User: What surface does this minibinder cover on its target, a type II toxin-antitoxin system RelE/ParE family toxin from Rhizobiaceae?

Target: MQIYKTKIFARFVRRENVSDANLVEATYRANQGLIDADLGGGLIKQRVARPGQGRSGGYRTILLFRAGDIAIFLAGFAKSERENITDDDLEDLKTIAKQWLTDPKRIEKDLAAGILNEVQNDNED

Starting binder: GKEERERQVKEALVFYRRRLQEAIAAGDTEIADLASHKLVDTLAGGFDYEEYMADVEQAKKEQ

Expert: It covers a hydrophobic patch formed by the target's Ile8, Ala75, Leu93 and Ile96, bordered by acidic Asp88, Asp89 and Asp92 and by a charged cluster of Arg106, Lys109 and Asp110. The binder's second helix lies across the patch, while its first helix reaches the acidic border. All structures and binding effects here are computed predictions, not experimental measurements. Each design is compared with the reference, the best design so far.

User: What does D41I do in the binder's second helix?

Expert: It ranks worse. Asp41 rests against the target's Ile8, which might seem a natural partner for isoleucine, but the new binder cannot be placed reliably, so contacts offer no explanation.

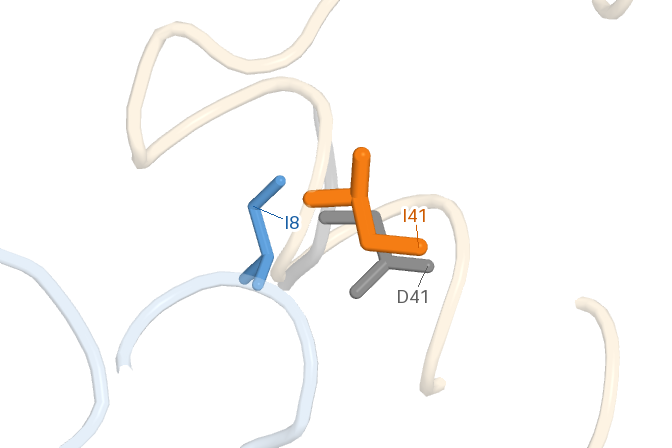
D41I beside target Ile8, with the old side chain gray, the new one orange and target residues blue. These views use one predicted model apiece and draw its polar contacts as dashes; only those that persist from model to model count as bonds in the text.

User: And H37K, a turn earlier?

Expert: This also ranks worse. His37 hydrogen-bonds to the target's Arg106 and Asp110 and touches Ile115. The lysine design's placement is uncertain, but a flexible cation may be a poor substitute for a compact ring near that arginine.

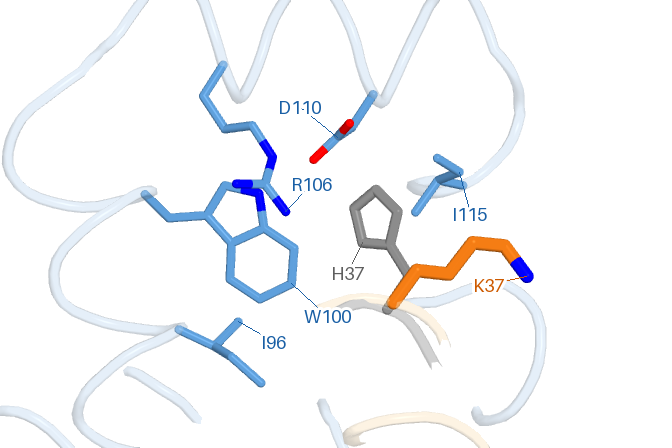
H37K with target Arg106, Asp110 and Ile115.

User: How about L20F in the first helix?

Expert: The ranking is about the same, so Leu20 stays. Leucine and phenylalanine both lie against the target's Thr95, and the ring finds no additional partner.

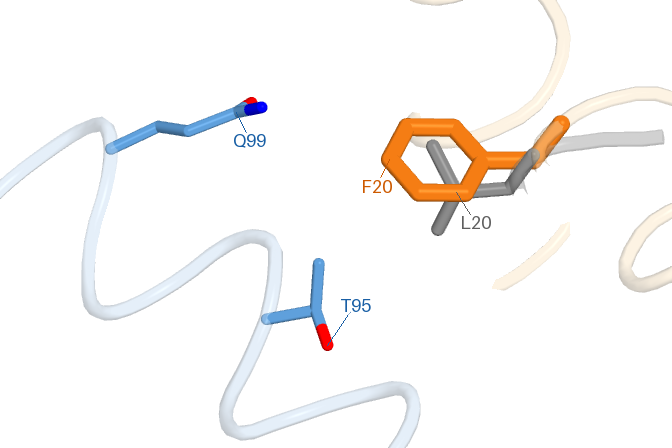
L20F near target Thr95 and Gln99.

User: What happens with L43I in the second helix?

Expert: It ranks better and becomes the reference. Ile43 keeps leucine's contacts with the target's Asp89 and Leu93. Nearby, binder Val40 now reaches target Leu93, while binder Ala44 loses touch with target Ile8. Branching closer to the backbone may seat the helix more comfortably on the patch.

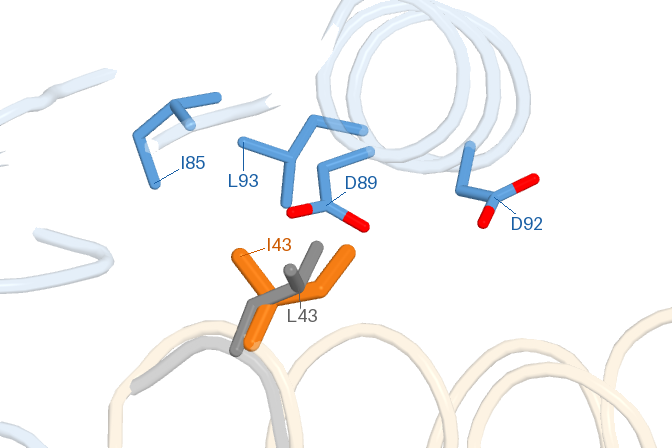
L43I among target Ile85, Asp89, Asp92 and Leu93.

User: What about G46D, in the loop after that helix?

Expert: That design ranks far worse. Gly46 only grazes the target's Ile8 and Arg11, whereas aspartate leans on Ile8 and forms a salt bridge with Arg11. These gains do not explain the drop; perhaps the loop needs glycine's backbone freedom.

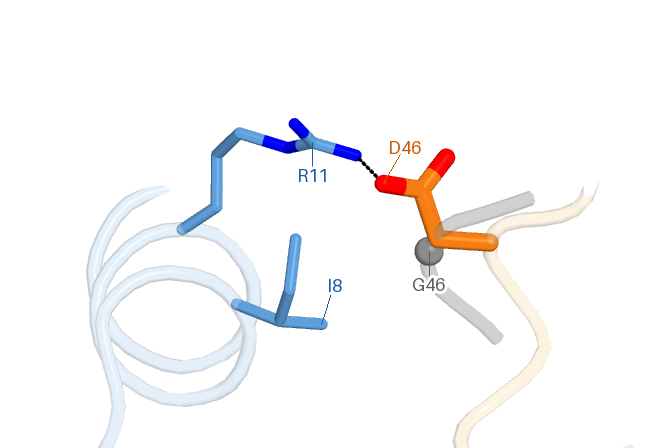
G46D beside target Ile8 and Arg11.

User: How does A44Y fare, late in the second helix?

Expert: It ranks far worse. Ala44 sits against Ala75 on a target strand, and with tyrosine no dependable arrangement of the complex emerges. A space that suits a methyl group probably cannot hold an aromatic ring.

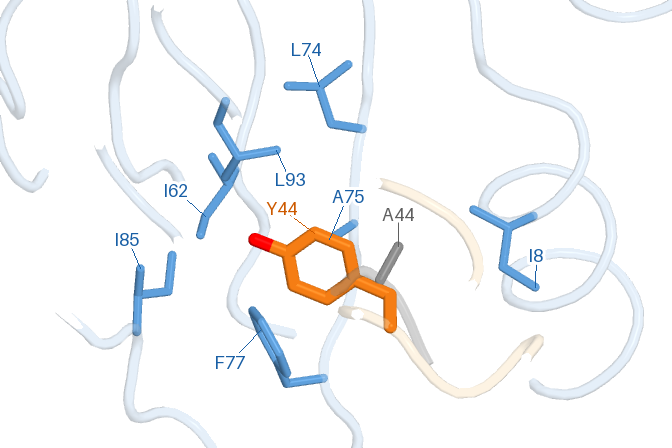
A44Y among target Ile8, Leu74, Ala75 and Leu93.

User: Back in the loop, what does G46W do?

Expert: Tryptophan ranks worse. It turns glycine's glancing contacts with the target's Ile8 and Arg11 into fuller packing, but binder Ser36 loses its hydrogen bond to target Arg106, and binder Val40 leaves target Leu93. That such different replacements both fall behind again suggests a need for glycine.

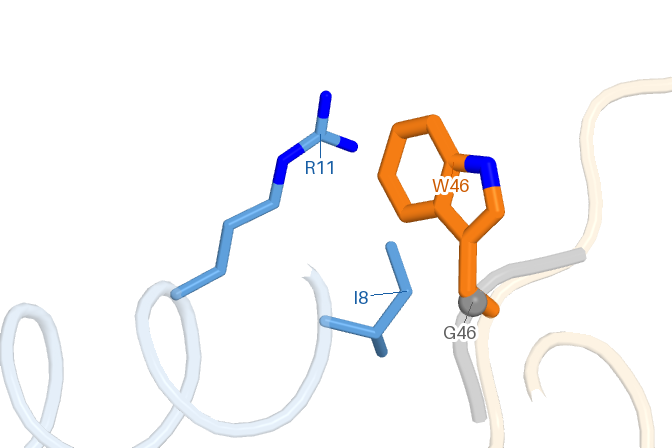
G46W with target Ile8 and Arg11.

User: And S36N, in the middle of the second helix?

Expert: It ranks about level, and Ser36 stays. Serine touches the target's Ile96 and hydrogen-bonds to Arg106; asparagine only brushes these and Asp92, Thr95 and Gln99. Binder Ile43 gains contact with target Asp92. Another modest, neutral polar side chain seems acceptable here.

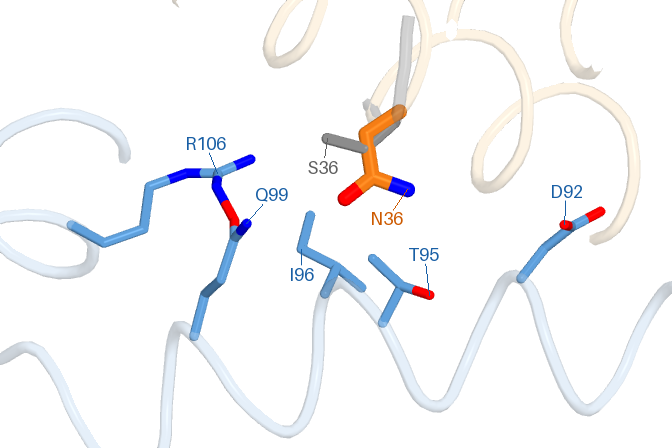
S36N among target Asp92, Thr95, Ile96, Gln99 and Arg106.

User: What comes of D33S, earlier in that helix?

Expert: This swap ranks far better and joins Ile43 in the reference. Asp33 forms salt bridges with the target's Arg106 and Lys109. Serine gives these up, stays against Arg106 and hydrogen-bonds to target Asp110. Removing a negative charge near Asp110 may be what helps.

Elsewhere, the binder's Ile24, His37 and Leu39 gain contacts with the target's Gln99, Lys7 and Ile96, respectively. Binder Arg17 loses its salt bridge to target Asp89, and binder Val40 its contact with target Leu93.

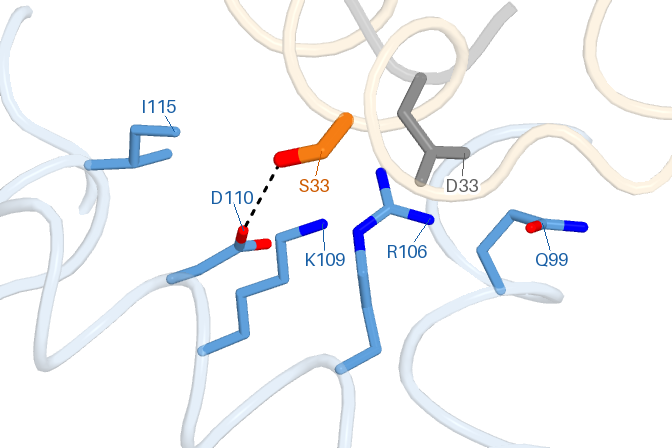
D33S with target Arg106, Lys109 and Asp110.

User: How does S36D compare with that reference?

Expert: It ranks far worse. Aspartate still touches the target's Ile96 and replaces serine's hydrogen bond to Arg106 with a salt bridge. Binder Val40 regains target Leu93, but the binder's Ile24, Ser33 and His37 lose their links to target Gln99, Asp110 and Lys7. Pairing an acid with Arg106 may unsettle the surrounding interface.

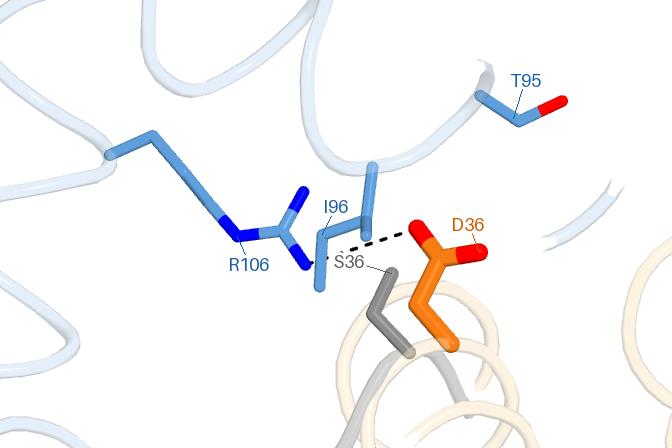
S36D near target Thr95, Ile96 and Arg106.

User: What about A44T?

Expert: Threonine ranks far worse. In the current reference, Ala44 touches the target's Ile8 and Ala75; threonine meets Leu74 and Ala75 instead. Binder Arg17 and His37 gain links to target Asp89 and Arg106, respectively, but binder Ile24, Ser33 and His37 lose the same partners as with S36D. Taken with tyrosine, this suggests that even a little extra bulk is too much.

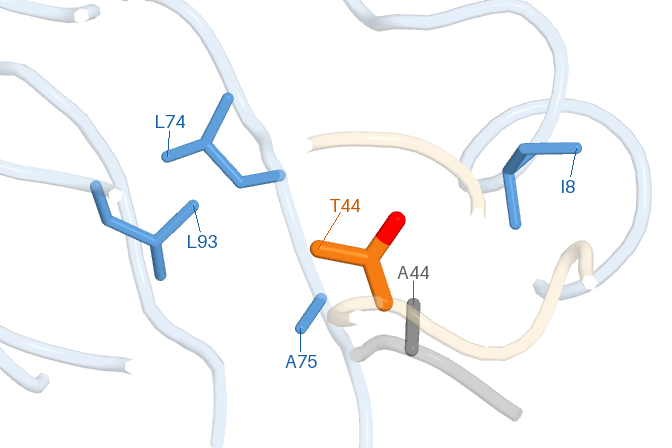
A44T among target Ile8, Leu74, Ala75 and Leu93.

User: In the first helix, what does L13Y do?

Expert: The design ranks far worse. Leu13 hardly reaches the target's Asp89, while tyrosine hydrogen-bonds to Asp92 and the binder shifts. Binder Glu30 and Glu51 form salt bridges with target Arg106 and Arg11, but binder Ile24 leaves target Gln99 and binder Ser36 loses its bond to Arg106. The added polar links apparently do not make up for the altered seating.

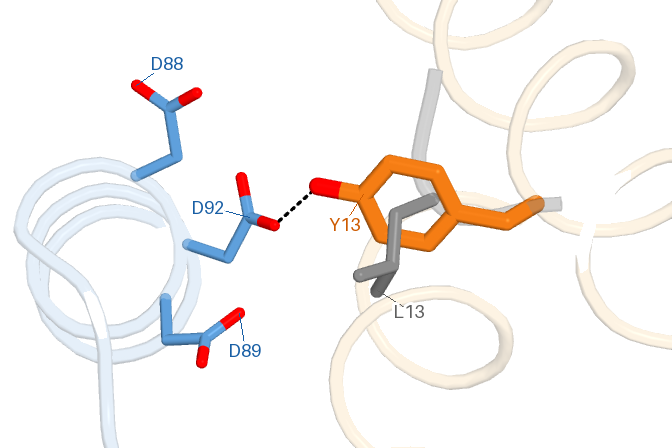
L13Y beside target Asp88, Asp89 and Asp92.

User: And S33W?

Expert: It ranks worse than serine. Tryptophan keeps the contact with target Arg106 and the hydrogen bond to Asp110, and also reaches Lys109, Ala113 and Ile115. Binder Val40 regains target Leu93, yet the binder's Arg17, Ile24 and His37 lose packing against target Asp92, Gln99 and Lys7. The large ring may gain local contact at the expense of the wider fit.

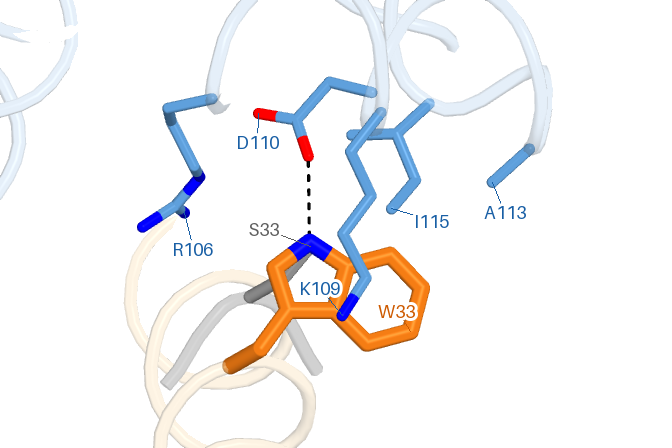
S33W with target Arg106, Lys109, Asp110, Ala113 and Ile115.

User: How does I24H fare in the first helix?

Expert: Histidine ranks far worse. Ile24 lies against the target's Gln99, whereas histidine finds no lasting partner. Binder His37 trades target Lys7 for hydrogen bonds to Arg106 and Asp110, binder Ser33 loses its bond to Asp110, and binder Leu39 leaves target Ile96. Isoleucine's nonpolar surface may help steady this edge.

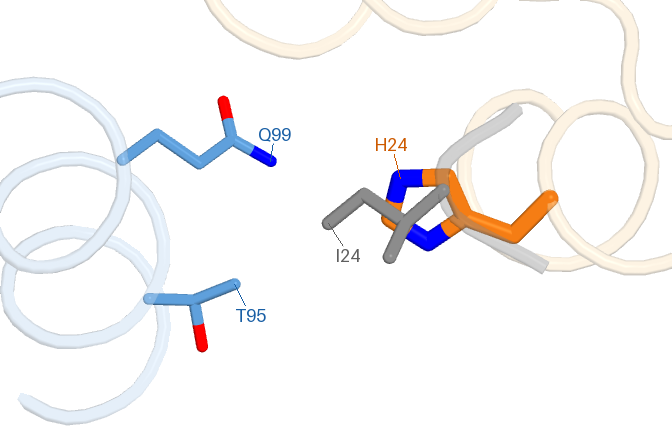
I24H near target Thr95 and Gln99.

User: What happens with L39F in the second helix?

Expert: It ranks far worse. Leu39 touches the target's Asp92 and Ile96, and phenylalanine adds Asp89 and Leu93. Among other rearrangements, binder Ile43 moves from target Leu93 to Ile85, and binder His37 loses target Lys7. The ring may crowd its neighbour off the hydrophobic patch.

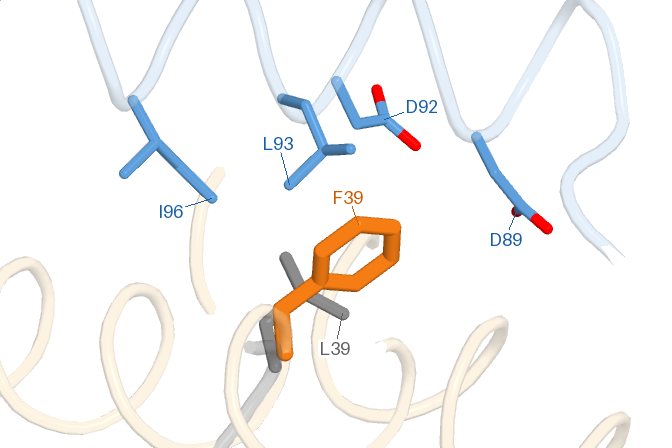
L39F among target Asp89, Asp92, Leu93 and Ile96.

User: What about I43K?

Expert: This one ranks worse. Lysine adds a salt bridge to the target's Asp89 but lacks isoleucine's contact with Leu93, and the binder sits differently. Charge pairing seems a poor exchange for that nonpolar fit.

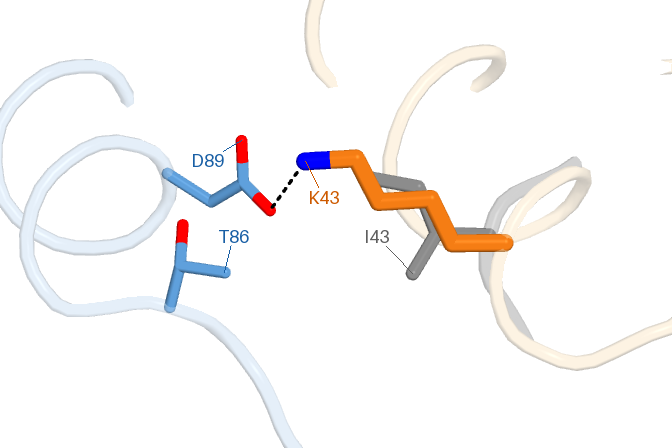
I43K near target Thr86 and Asp89, with the old binder laid onto the new pose.

User: And R17Y in the first helix?

Expert: The swap ranks far worse. Arg17 lies along the target's Asp92 and forms a salt bridge with it. The tyrosine design has no trustworthy placement, though losing a positive charge at the acidic border is a plausible cause.

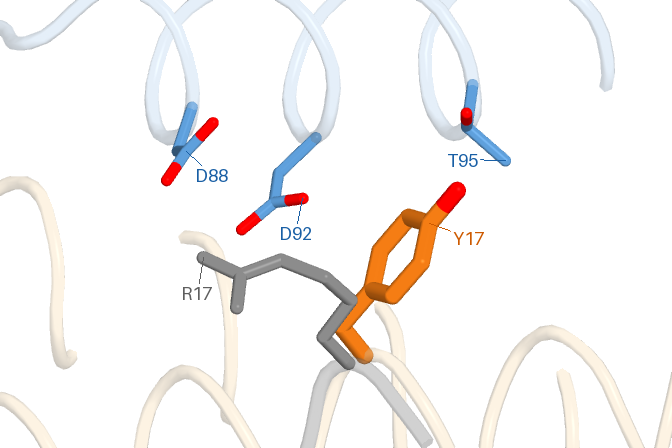
R17Y with target Asp88, Asp92 and Thr95.

User: What does D41T do?

Expert: It ranks better, so Thr41 enters the reference. Both aspartate and threonine touch the target's Ile8, so contacts alone do not explain the gain. Since isoleucine ranks worse in the starting binder, the position may prefer a small, uncharged side chain that keeps some polarity.

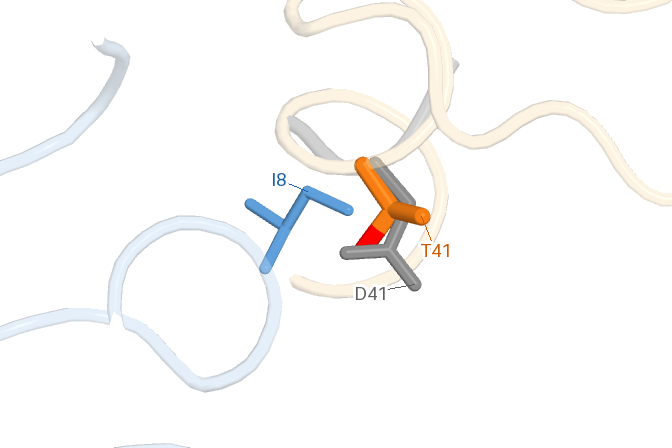
D41T beside target Ile8.

User: How about I43M?

Expert: Methionine ranks far worse. It keeps the target's Asp89 but touches Ile85 in place of Leu93, and the binder adopts another orientation. Alongside leucine and lysine, this suggests that isoleucine's compact, branched shape matters beyond its hydrophobicity.

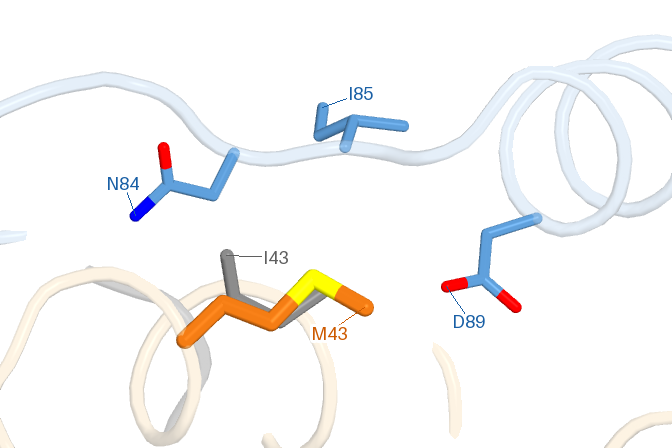
I43M near target Asn84, Ile85 and Asp89, with the old binder laid onto the new pose.

User: Which design is best overall?

Expert: The one carrying L43I, D33S and D41T. It ranks far better than the start, and its interface is predicted with confidence.

Its sequence: GKEERERQVKEALVFYRRRLQEAIAAGDTEIASLASHKLVTTIAGGFDYEEYMADVEQAKKEQ

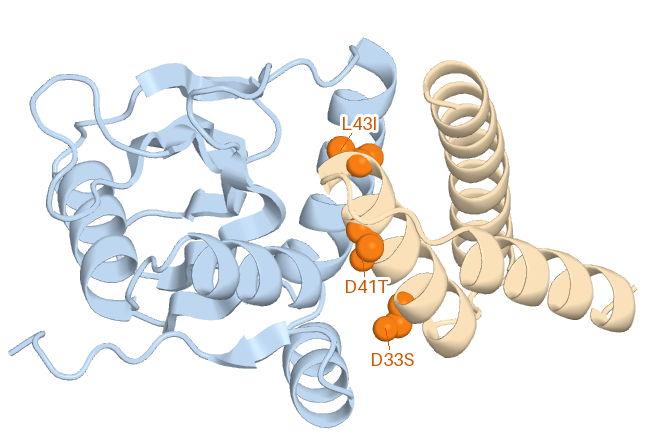
The whole final complex, with the target pale blue, the binder pale orange and side chains that differ from the start as orange spheres.

User: So what does this target want from a binder?

Expert: The predictions favor a closely fitted second helix, with the binder's aliphatic Leu39, Val40 and Ile43 over target Leu93 and Ile96, tiny Ala44 against target Ile8 and Ala75, and small, neutral Thr41 beside that same Ile8. At the charged cluster they favor small, uncharged hydrogen-bonding groups: binder Ser33 for target Asp110 and binder Ser36 for target Arg106, with asparagine tolerated at 36. The binder's His37 ring and its loop residue Gly46 are best kept.

On the first helix, they favor positive Arg17 facing target Asp92, nonpolar Ile24 against target Gln99, and leucine or phenylalanine at 20 against target Thr95.

They disfavor extra bulk at binder positions 13, 33, 39 and 44, acids at 33, 36 and 46, and long, flexible side chains at 37 and 43. In these predictions, an added salt bridge or a broader local contact often counts for less than keeping both helices seated.